# Mutating an antibody Fv against a DUF4258 domain-containing protein

The target is a DUF4258 domain-containing protein from the Parcubacteria group: MQKKNPLFPQKPALKWTMHVKGKMRFYGLSESRVKRVIAHPERAEAGIAPKTTAVMQPITKKGKITQEIWVMYQDKKTQRTIITAWRYPGKSPVRETIPIPGNIRDELQREGYLT

The starting Fv, with VH and VL each numbered sequentially: VH: QVQLVQSGAEVKKPGSSVKVSCKASGYDYSSSVVHWVRQAPGQGLEWIGYIDTDTGDAEYNQKFKDKATITADESTNTAYMELSSLRSEDTAVYYCARGLGGREYWGQGTLVTVSS VL: DIQMTQSPSTLSASVGDRVTITCSASSSIYDVHWYQQKPGKAPKLLIYTTSYLASGVPARFSGSGSGTEFTLTISSLQPDDFATYYCHQLYSSPPTFGQGTKVEVK

This is the structural model for those sequences.
Amino acid sequence: MQKKNPLFPQKPALKWTMHVKGKMRFYGLSESRVKRVIAHPERAEAGIAPKTTAVMQPITKKGKITQEIWVMYQDKKTQRTIITAWRYPGKSPVRETIPIPGNIRDELQREGYLT
Amino acid sequence: QVQLVQSGAEVKKPGSSVKVSCKASGYDYSSSVVHWVRQAPGQGLEWIGYIDTDTGDAEYNQKFKDKATITADESTNTAYMELSSLRSEDTAVYYCARGLGGREYWGQGTLVTVSS
Amino acid sequence: DIQMTQSPSTLSASVGDRVTITCSASSSIYDVHWYQQKPGKAPKLLIYTTSYLASGVPARFSGSGSGTEFTLTISSLQPDDFATYYCHQLYSSPPTFGQGTKVEVK
């Protein structure tokens, strides 16, 4: 009946899994904070899983970066799935790999994201 | 060093209210989210809720939805929890906590005693 | 709510003993976190995400498990380890704790 609205520019429908909600509670990340990192990233990298994106915002106190907030997501059509999120203490090197903690990498392996 | 300092112990009558504070100090790279947990004497731990001090977003355990109100003051790095309509079963130590992946900071606890 | 049930509730042990505490979830979860608490003190994070040691925690502590069954093991109990231990899940709202396991001197 209605044709599909092509207006899918900046805000796809977000999917929050129980898995990512557990990570967010562990790292102290609200949905609003995660949305802010996604909307205004200072870095955007390929994620460590196929067809994923990792984005970051730093936290700065007294002119120094004290941590980074990272979010990894995957887009499919009009849905964005928030796969994982974490905090990295301090400033990570801008190199080849994103600073993903071992526990997060292990979880992604167990869930079949890393192949 | 990061430190969470809570307000002092309170003795309250049934039906009254209490407001507990939790101030962060020191070099702080922990989350902007403050959790509140209580522990009745001789009992286990019970999660009450949290607030994101940057956004004002709060989440509550449904059990405490009409009991607790969690607020924050960004300018002083202080979170607050107000408990209303106090009853004797609300007697507990109330803790605030912040965490950053494998490192957590807890306040010293605030004993609230509700007694006639 | 996901109920977390610990076993045993109380455990008497001697220095040097291997101590194992179990935690059962009422439905499947991804991971648990373990806390140590001494009288009059706030809880202290020991193990996060089932098996990772928190900062400053001695290597005699270890954790394992998946699904509904999780364990905390102390390979050789030390005097500092007499305390109450809690498991905790953060995946289903509300987050919940086990009822605690008190490890006391034999």

All structures and effects described here come from computational predictions assessed at the interface, not from measurements.

## Step 1

Leucine goes in place of VH Tyr29, tyrosine in place of VL Asp31 and valine in place of VL Ser92. Tyr29 rests against target Thr66 and Pro89, with a backbone hydrogen bond to Gln67. Asp31 forms a salt bridge with target Arg110 but lies near like-charged Glu107, while Ser92 grazes target Met18 and Arg25.

The variant is a far poorer predicted binder, so the starting design remains the incumbent, the best so far. No reliable pose emerges; losing an aromatic contact and a salt bridge may both matter.

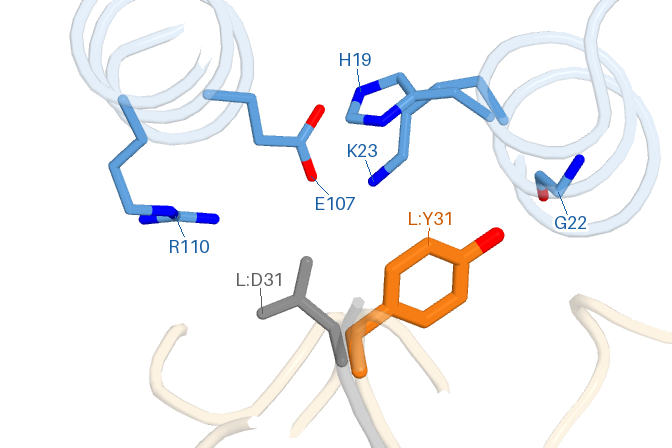
Tyrosine (orange) in place of VL Asp31 (gray), overlaid on the incumbent's pose near target Lys23, Glu107 and Arg110 (blue). Here and below, any dashes link polar atoms that lie close in one sampled model; a bond that most other predictions lack is treated as absent in the text.

## Step 2

This step puts threonine in place of VH Val33, which touches target Gly28, and arginine in place of VL Leu90. The leucine lies against target Arg25 and Phe26, and its backbone hydrogen-bonds to Arg25.

The pair is predicted to diminish binding sharply and is dropped. The pose is uncertain, but a positive charge beside target Arg25 could be repelled, and both mutations make nonpolar contacts more polar.

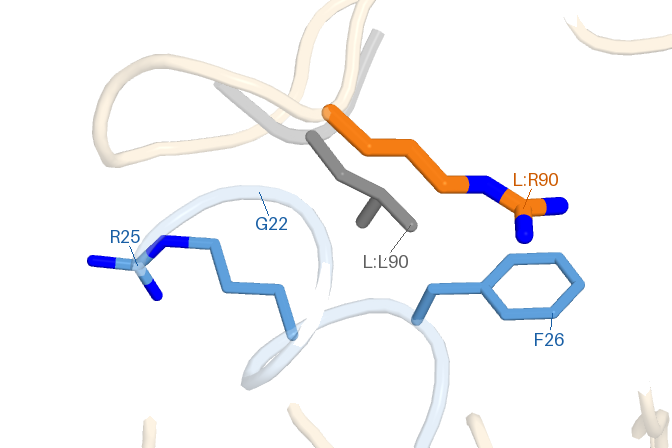
Arginine in place of VL Leu90, with target Gly22, Arg25 and Phe26.

## Step 3

Tyrosine goes in place of VH Leu100, leucine in place of VL Tyr30 and valine in place of VL Tyr48. On the target, Leu100 contacts Arg87, Tyr30 meets His19 and Glu111, and Tyr48, a framework residue, leans on Phe26 and Asn103.

This is a much poorer predicted binder, and the incumbent stays. The Fv cannot be placed reliably. One possible cause is that valine is too short to reach target Phe26.

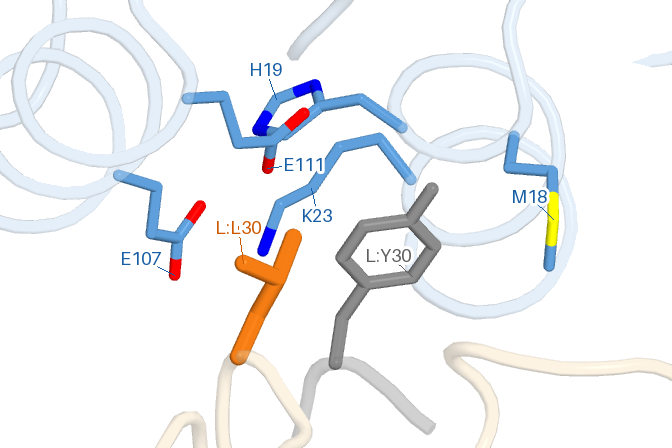
Leucine in place of VL Tyr30, near target His19, Lys23 and Glu111.

## Step 4

Next come isoleucine in place of VH Thr55, which touches target Ser32, and leucine in place of VL Tyr91. The tyrosine covers target Met18, His19 and Gly22, with a backbone hydrogen bond to Arg25.

Predicted binding is about unchanged, and neither mutation is kept. Ile55 now meets target Arg33, while Leu91 retains only the Met18 contact and backbone bond. VH Asp52 gains a salt bridge to target Arg33, but VH Tyr29 loses its bond to target Gln67, so gains and losses may cancel.

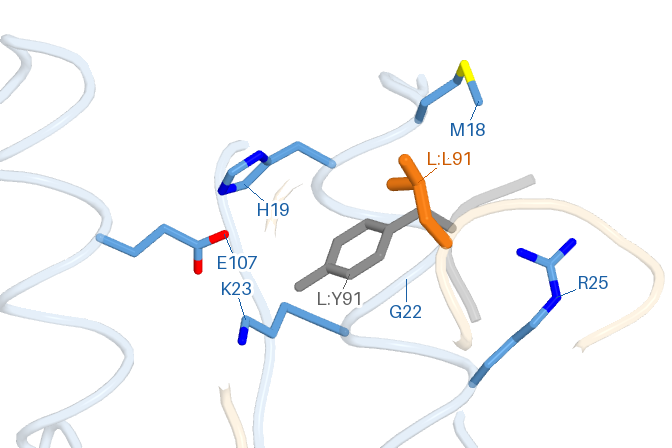
Leucine in place of VL Tyr91, with target Met18, His19, Gly22 and Arg25.

## Step 5

The mutations are threonine in place of VH Asp28, glycine in place of VH Asp57 and isoleucine in place of VL Thr49. Asp28 brushes target Lys61 and Thr66, while Asp57 and Thr49 hydrogen-bond to target Ser32 and Asn103, respectively.

Together they are predicted to diminish binding and are discarded. Thr28 and Gly57 make no lasting contact, and Ile49 touches target Phe26 and Asn103 without a hydrogen bond. VH Tyr29 and VL Tyr52 lose hydrogen bonds too; the added nonpolar contact probably cannot repay these losses.

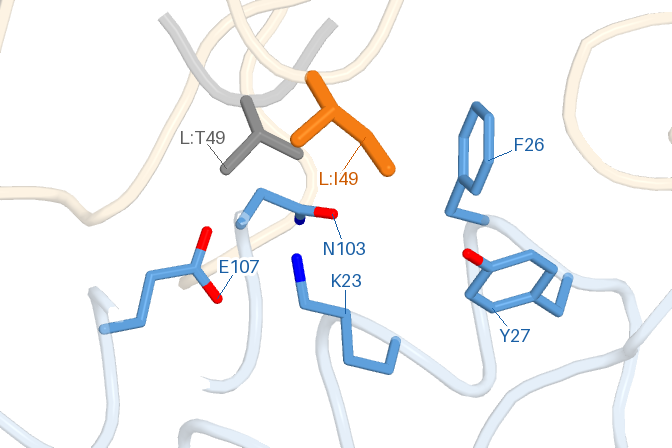
Isoleucine in place of VL Thr49, beside target Phe26 and Asn103.

## Step 6

VL receives alanine in place of Tyr48, the neighbor of target Phe26 and Asn103, and arginine in place of Tyr91, which sits over target Met18, His19 and Gly22.

The result is a far poorer predicted binder with no dependable pose, and the incumbent holds. Alanine may leave target Phe26 exposed, while arginine brings positive charge toward a helix already carrying Lys23 and Arg25.

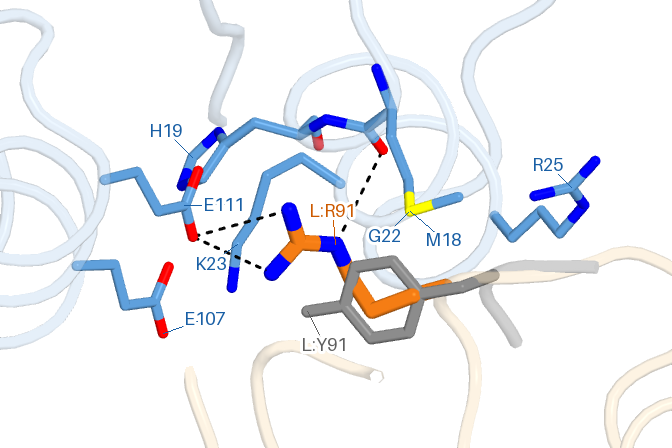
Arginine in place of VL Tyr91, near target Met18, His19, Lys23 and Arg25.

## Step 7

Arginine in place of VL Tyr91 returns, with asparagine in place of VL Thr49 and arginine in place of VH Tyr50. Tyr91 borders target Met18, Thr49 hydrogen-bonds to target Asn103, and Tyr50 skims target Ser30.

These mutations are predicted to diminish binding greatly, and none is retained. The binding mode is again unresolved. Arginine at VL 91 is a recurring suspect, though never tested alone.

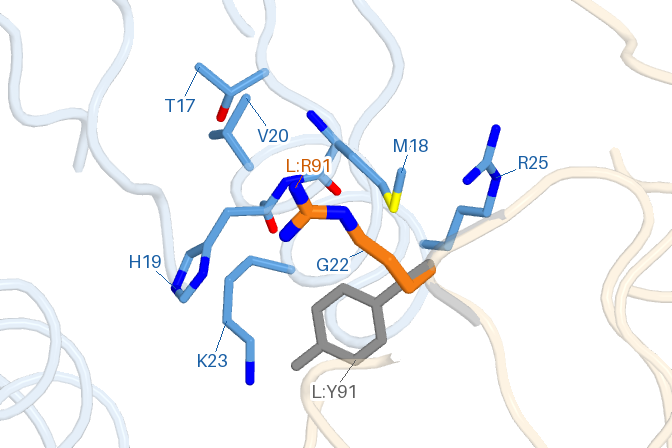
Arginine in place of VL Tyr91, overlaid on the incumbent's pose near target Met18, His19 and Arg25.

## Step 8

Serine goes in place of both VH Thr55 and VH Leu100, which contact target Ser32 and Arg87, respectively. Aspartate goes in place of VL Tyr30, which lies against target His19 and Glu111.

The variant is a better predicted binder and becomes the incumbent. The contacts do not explain why: both serines touch the target only lightly, Asp30 sits near like-charged target Glu107, and VH Asp57 loses its hydrogen bond to target Ser32. Smaller side chains may let the surfaces settle together more easily.

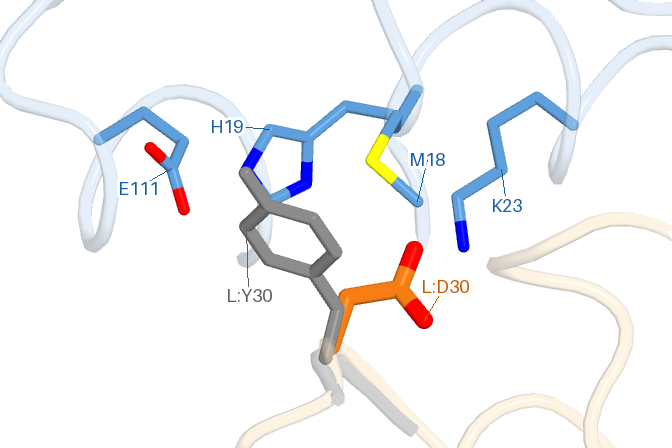
Aspartate in place of VL Tyr30, near target His19, Lys23 and Glu111.

## Step 9

VH receives histidine in place of Tyr29 and asparagine in place of Val33. Tyr29 contacts target Thr66 and bonds through its backbone to target Gln67; Val33 abuts target Gly28.

Here the mutations are predicted to diminish binding severely, leaving the incumbent in place. The pose shifts: His29 only grazes target Thr66 and Gln67, while Asn33 meets target Tyr27 and Gly28. The smaller ring may grip less well, and a polar amide may suit Gly28 less than valine does.

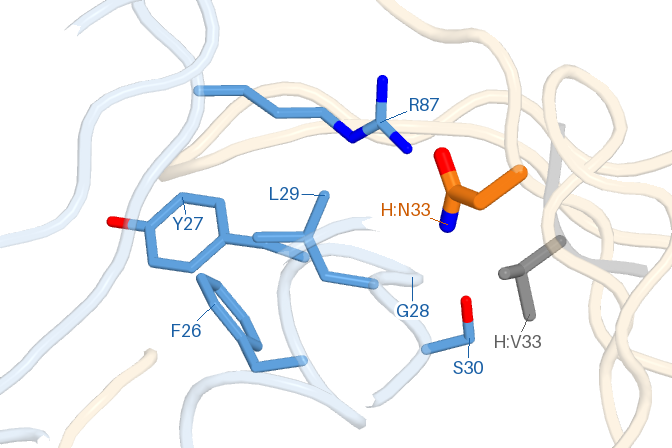
Asparagine in place of VH Val33, with target Tyr27 and Gly28.

## Step 10

This step tries isoleucine in place of VH Tyr27, proline in place of VL Tyr48 and arginine in place of VL Pro95. On the target, Tyr27 brushes Lys64, Tyr48 contacts Phe26 and Asn103, and Pro95 rests against Arg25.

A far poorer predicted binder results and is set aside. Without a trustworthy pose the cause is uncertain, but proline could distort the framework strand, and arginine could repel target Arg25.

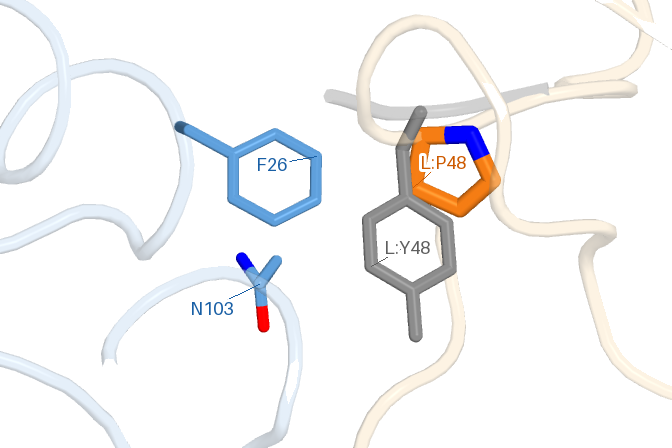
Proline in place of VL Tyr48, overlaid on the incumbent's pose beside target Phe26 and Asn103.

## Step 11

Asparagine goes in place of VH Ser31, which lightly touches target Tyr27, Gly28 and Arg87. Phenylalanine goes in place of VL Tyr91, now against target Met18 and His19.

The pair is predicted to boost binding, giving a new incumbent. Phe91 keeps both contacts and makes the backbone bond to target Arg25, while Asn31 grazes target Gln67 and Arg87. VH Ser32 gains a hydrogen bond to target Gln67, and VH Tyr50 bonds to the backbone of target Leu29 and Ser30. These bonds may outweigh the salt bridge lost between VH Glu59 and target Arg25.

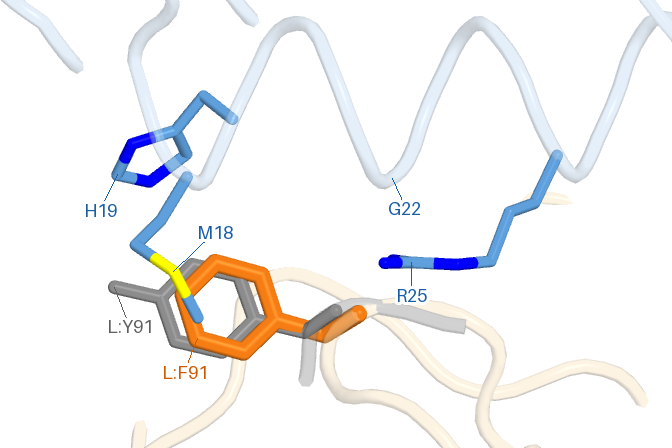
Phenylalanine in place of VL Tyr91, with target Met18, His19 and Arg25.

## Step 12

Glutamine goes in place of VH Glu104, which has no persistent target contact, and tyrosine in place of VL Phe91, which meets target Met18, His19 and Arg25.

Predicted binding stays essentially level, so the incumbent stands. Gln104 makes no steady contact either, and Tyr91 reproduces the phenylalanine's contacts. The hydroxyl seems unimportant, hinting that step 11 owed more to VH Asn31.

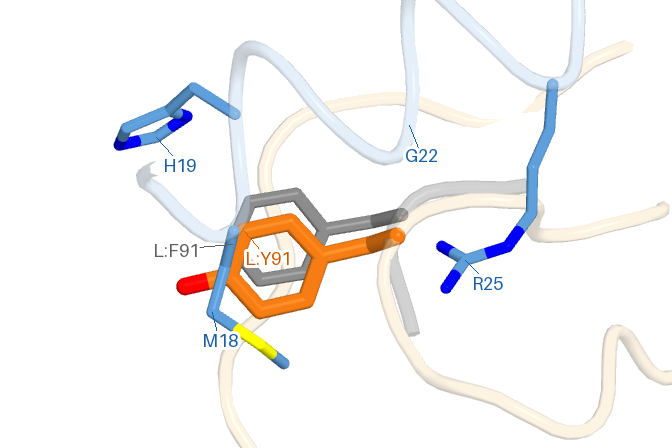
Tyrosine in place of VL Phe91, with target Met18, His19 and Arg25.

## Step 13

Serine in place of VH Tyr29 joins threonine in place of VH Ala58 and tyrosine in place of VL Phe91. Tyr29 now lies against target Lys61 and Thr66 and hydrogen-bonds to Lys62. Ala58 has no steady partner, and Phe91 covers target Met18 and His19.

This variant is a much poorer predicted binder and is not kept. Its pose is unresolved, but losing the large ring at VH 29 seems the likeliest cause.

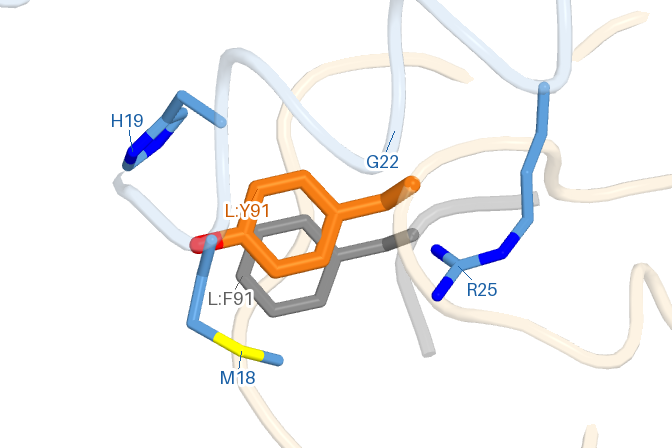
Tyrosine in place of VL Phe91, overlaid on the incumbent's pose near target Met18 and His19.

## Step 14

Threonine in place of VH Ala58 and tyrosine in place of VL Phe91 now accompany leucine in place of VH Arg103. Of the old residues, only Phe91 steadily touches the target, at Met18, His19 and Arg25.

The combination is predicted to boost binding and takes over as incumbent. Thr58 and Leu103 make no lasting contact, and Tyr91 loses target His19. The pose shifts: VH Ser30 reaches target Ile59 and Arg87, and VH Asn31 meets target Gly28, while VH Ser32 loses its hydrogen bonds. The benefit is probably indirect, perhaps from shedding a positive charge near a basic target. Sharing two mutations with step 13 also strengthens the case against serine at VH 29.

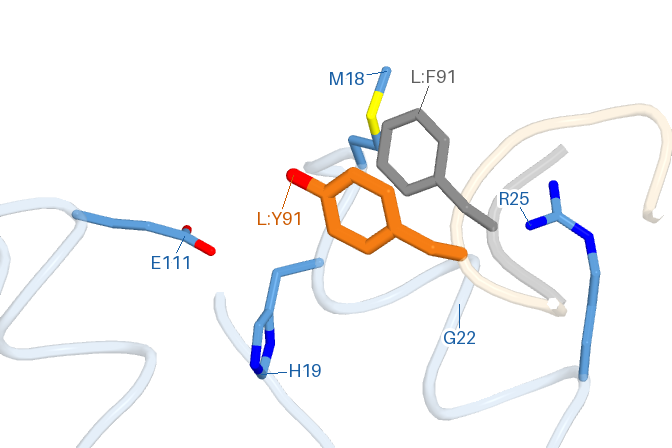
Tyrosine in place of VL Phe91, with target Met18, His19, Gly22 and Arg25.

## Step 15

Glycine goes in place of VH Asn31, serine in place of VH Asp52 and tyrosine in place of VL Asp31. Asn31 touches target Gly28, Asp52 hydrogen-bonds to target Ser30, and Asp31 now pairs with target Lys23, close to Glu107.

The trio is predicted to diminish binding steeply and is dropped. No credible pose is found, possibly because both aspartates help position the Fv.

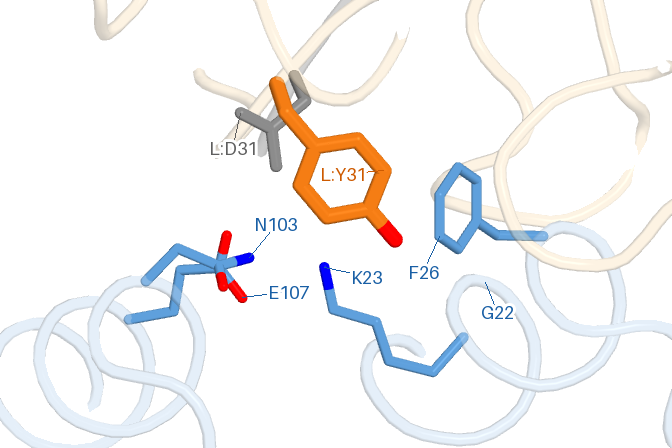
Tyrosine in place of VL Asp31, overlaid on the incumbent's pose near target Lys23 and Glu107.

## What this target wants from a binder

The best design comes from step 14 and is a far better predicted binder than the start, with a confidently modelled interface. It carries VH Asn31, Ser55, Thr58, Ser100 and Leu103, plus VL Asp30: VH: QVQLVQSGAEVKKPGSSVKVSCKASGYDYSNSVVHWVRQAPGQGLEWIGYIDTDSGDTEYNQKFKDKATITADESTNTAYMELSSLRSEDTAVYYCARGSGGLEYWGQGTLVTVSS VL: DIQMTQSPSTLSASVGDRVTITCSASSSIDDVHWYQQKPGKAPKLLIYTTSYLASGVPARFSGSGSGTEFTLTISSLQPDDFATYYCHQLYSSPPTFGQGTKVEVK

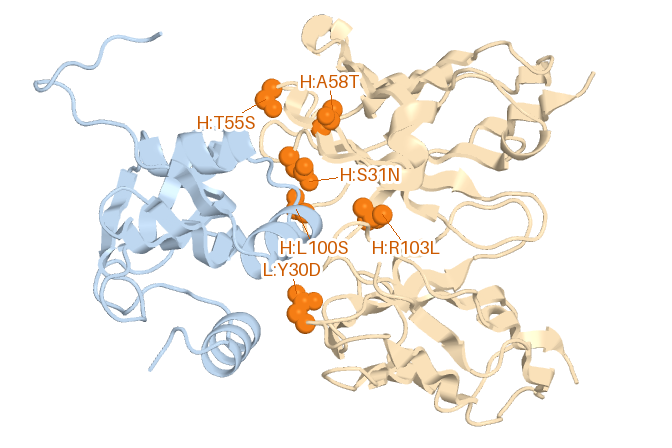
The final complex, with the target pale blue, the binder pale orange and side chains that differ from the start as orange spheres.

The predictions favor nonpolar and aromatic cover around target Arg25 and Phe26. VL His33, Tyr48 and Leu90 surround Phe26, which also hydrogen-bonds backbone to backbone with VH Gly101 and Gly102, and VL Pro95 rests on Arg25. Nearby, target Met18 accepts tyrosine, phenylalanine or apparently leucine at VL 91, and target Gly28 seems to suit valine at VH 33.

Around this core they favor acidic partners: VH Glu59 for target Arg25, VL Asp30 and Asp31 for target Lys23 despite nearby Glu107, and VH Asp52 and Asp57 for hydrogen bonds at target Ser30 to Ser32. Small polar residues fit VH 55 and 100.

They disfavor arginine at VL 90, 91 or 95, tyrosine at VL 31, and replacing VL Tyr48 or VH Tyr29, although the latter's final contact is only a backbone bond to target Arg33. Because mutations always came in groups, each single-position preference remains an inference.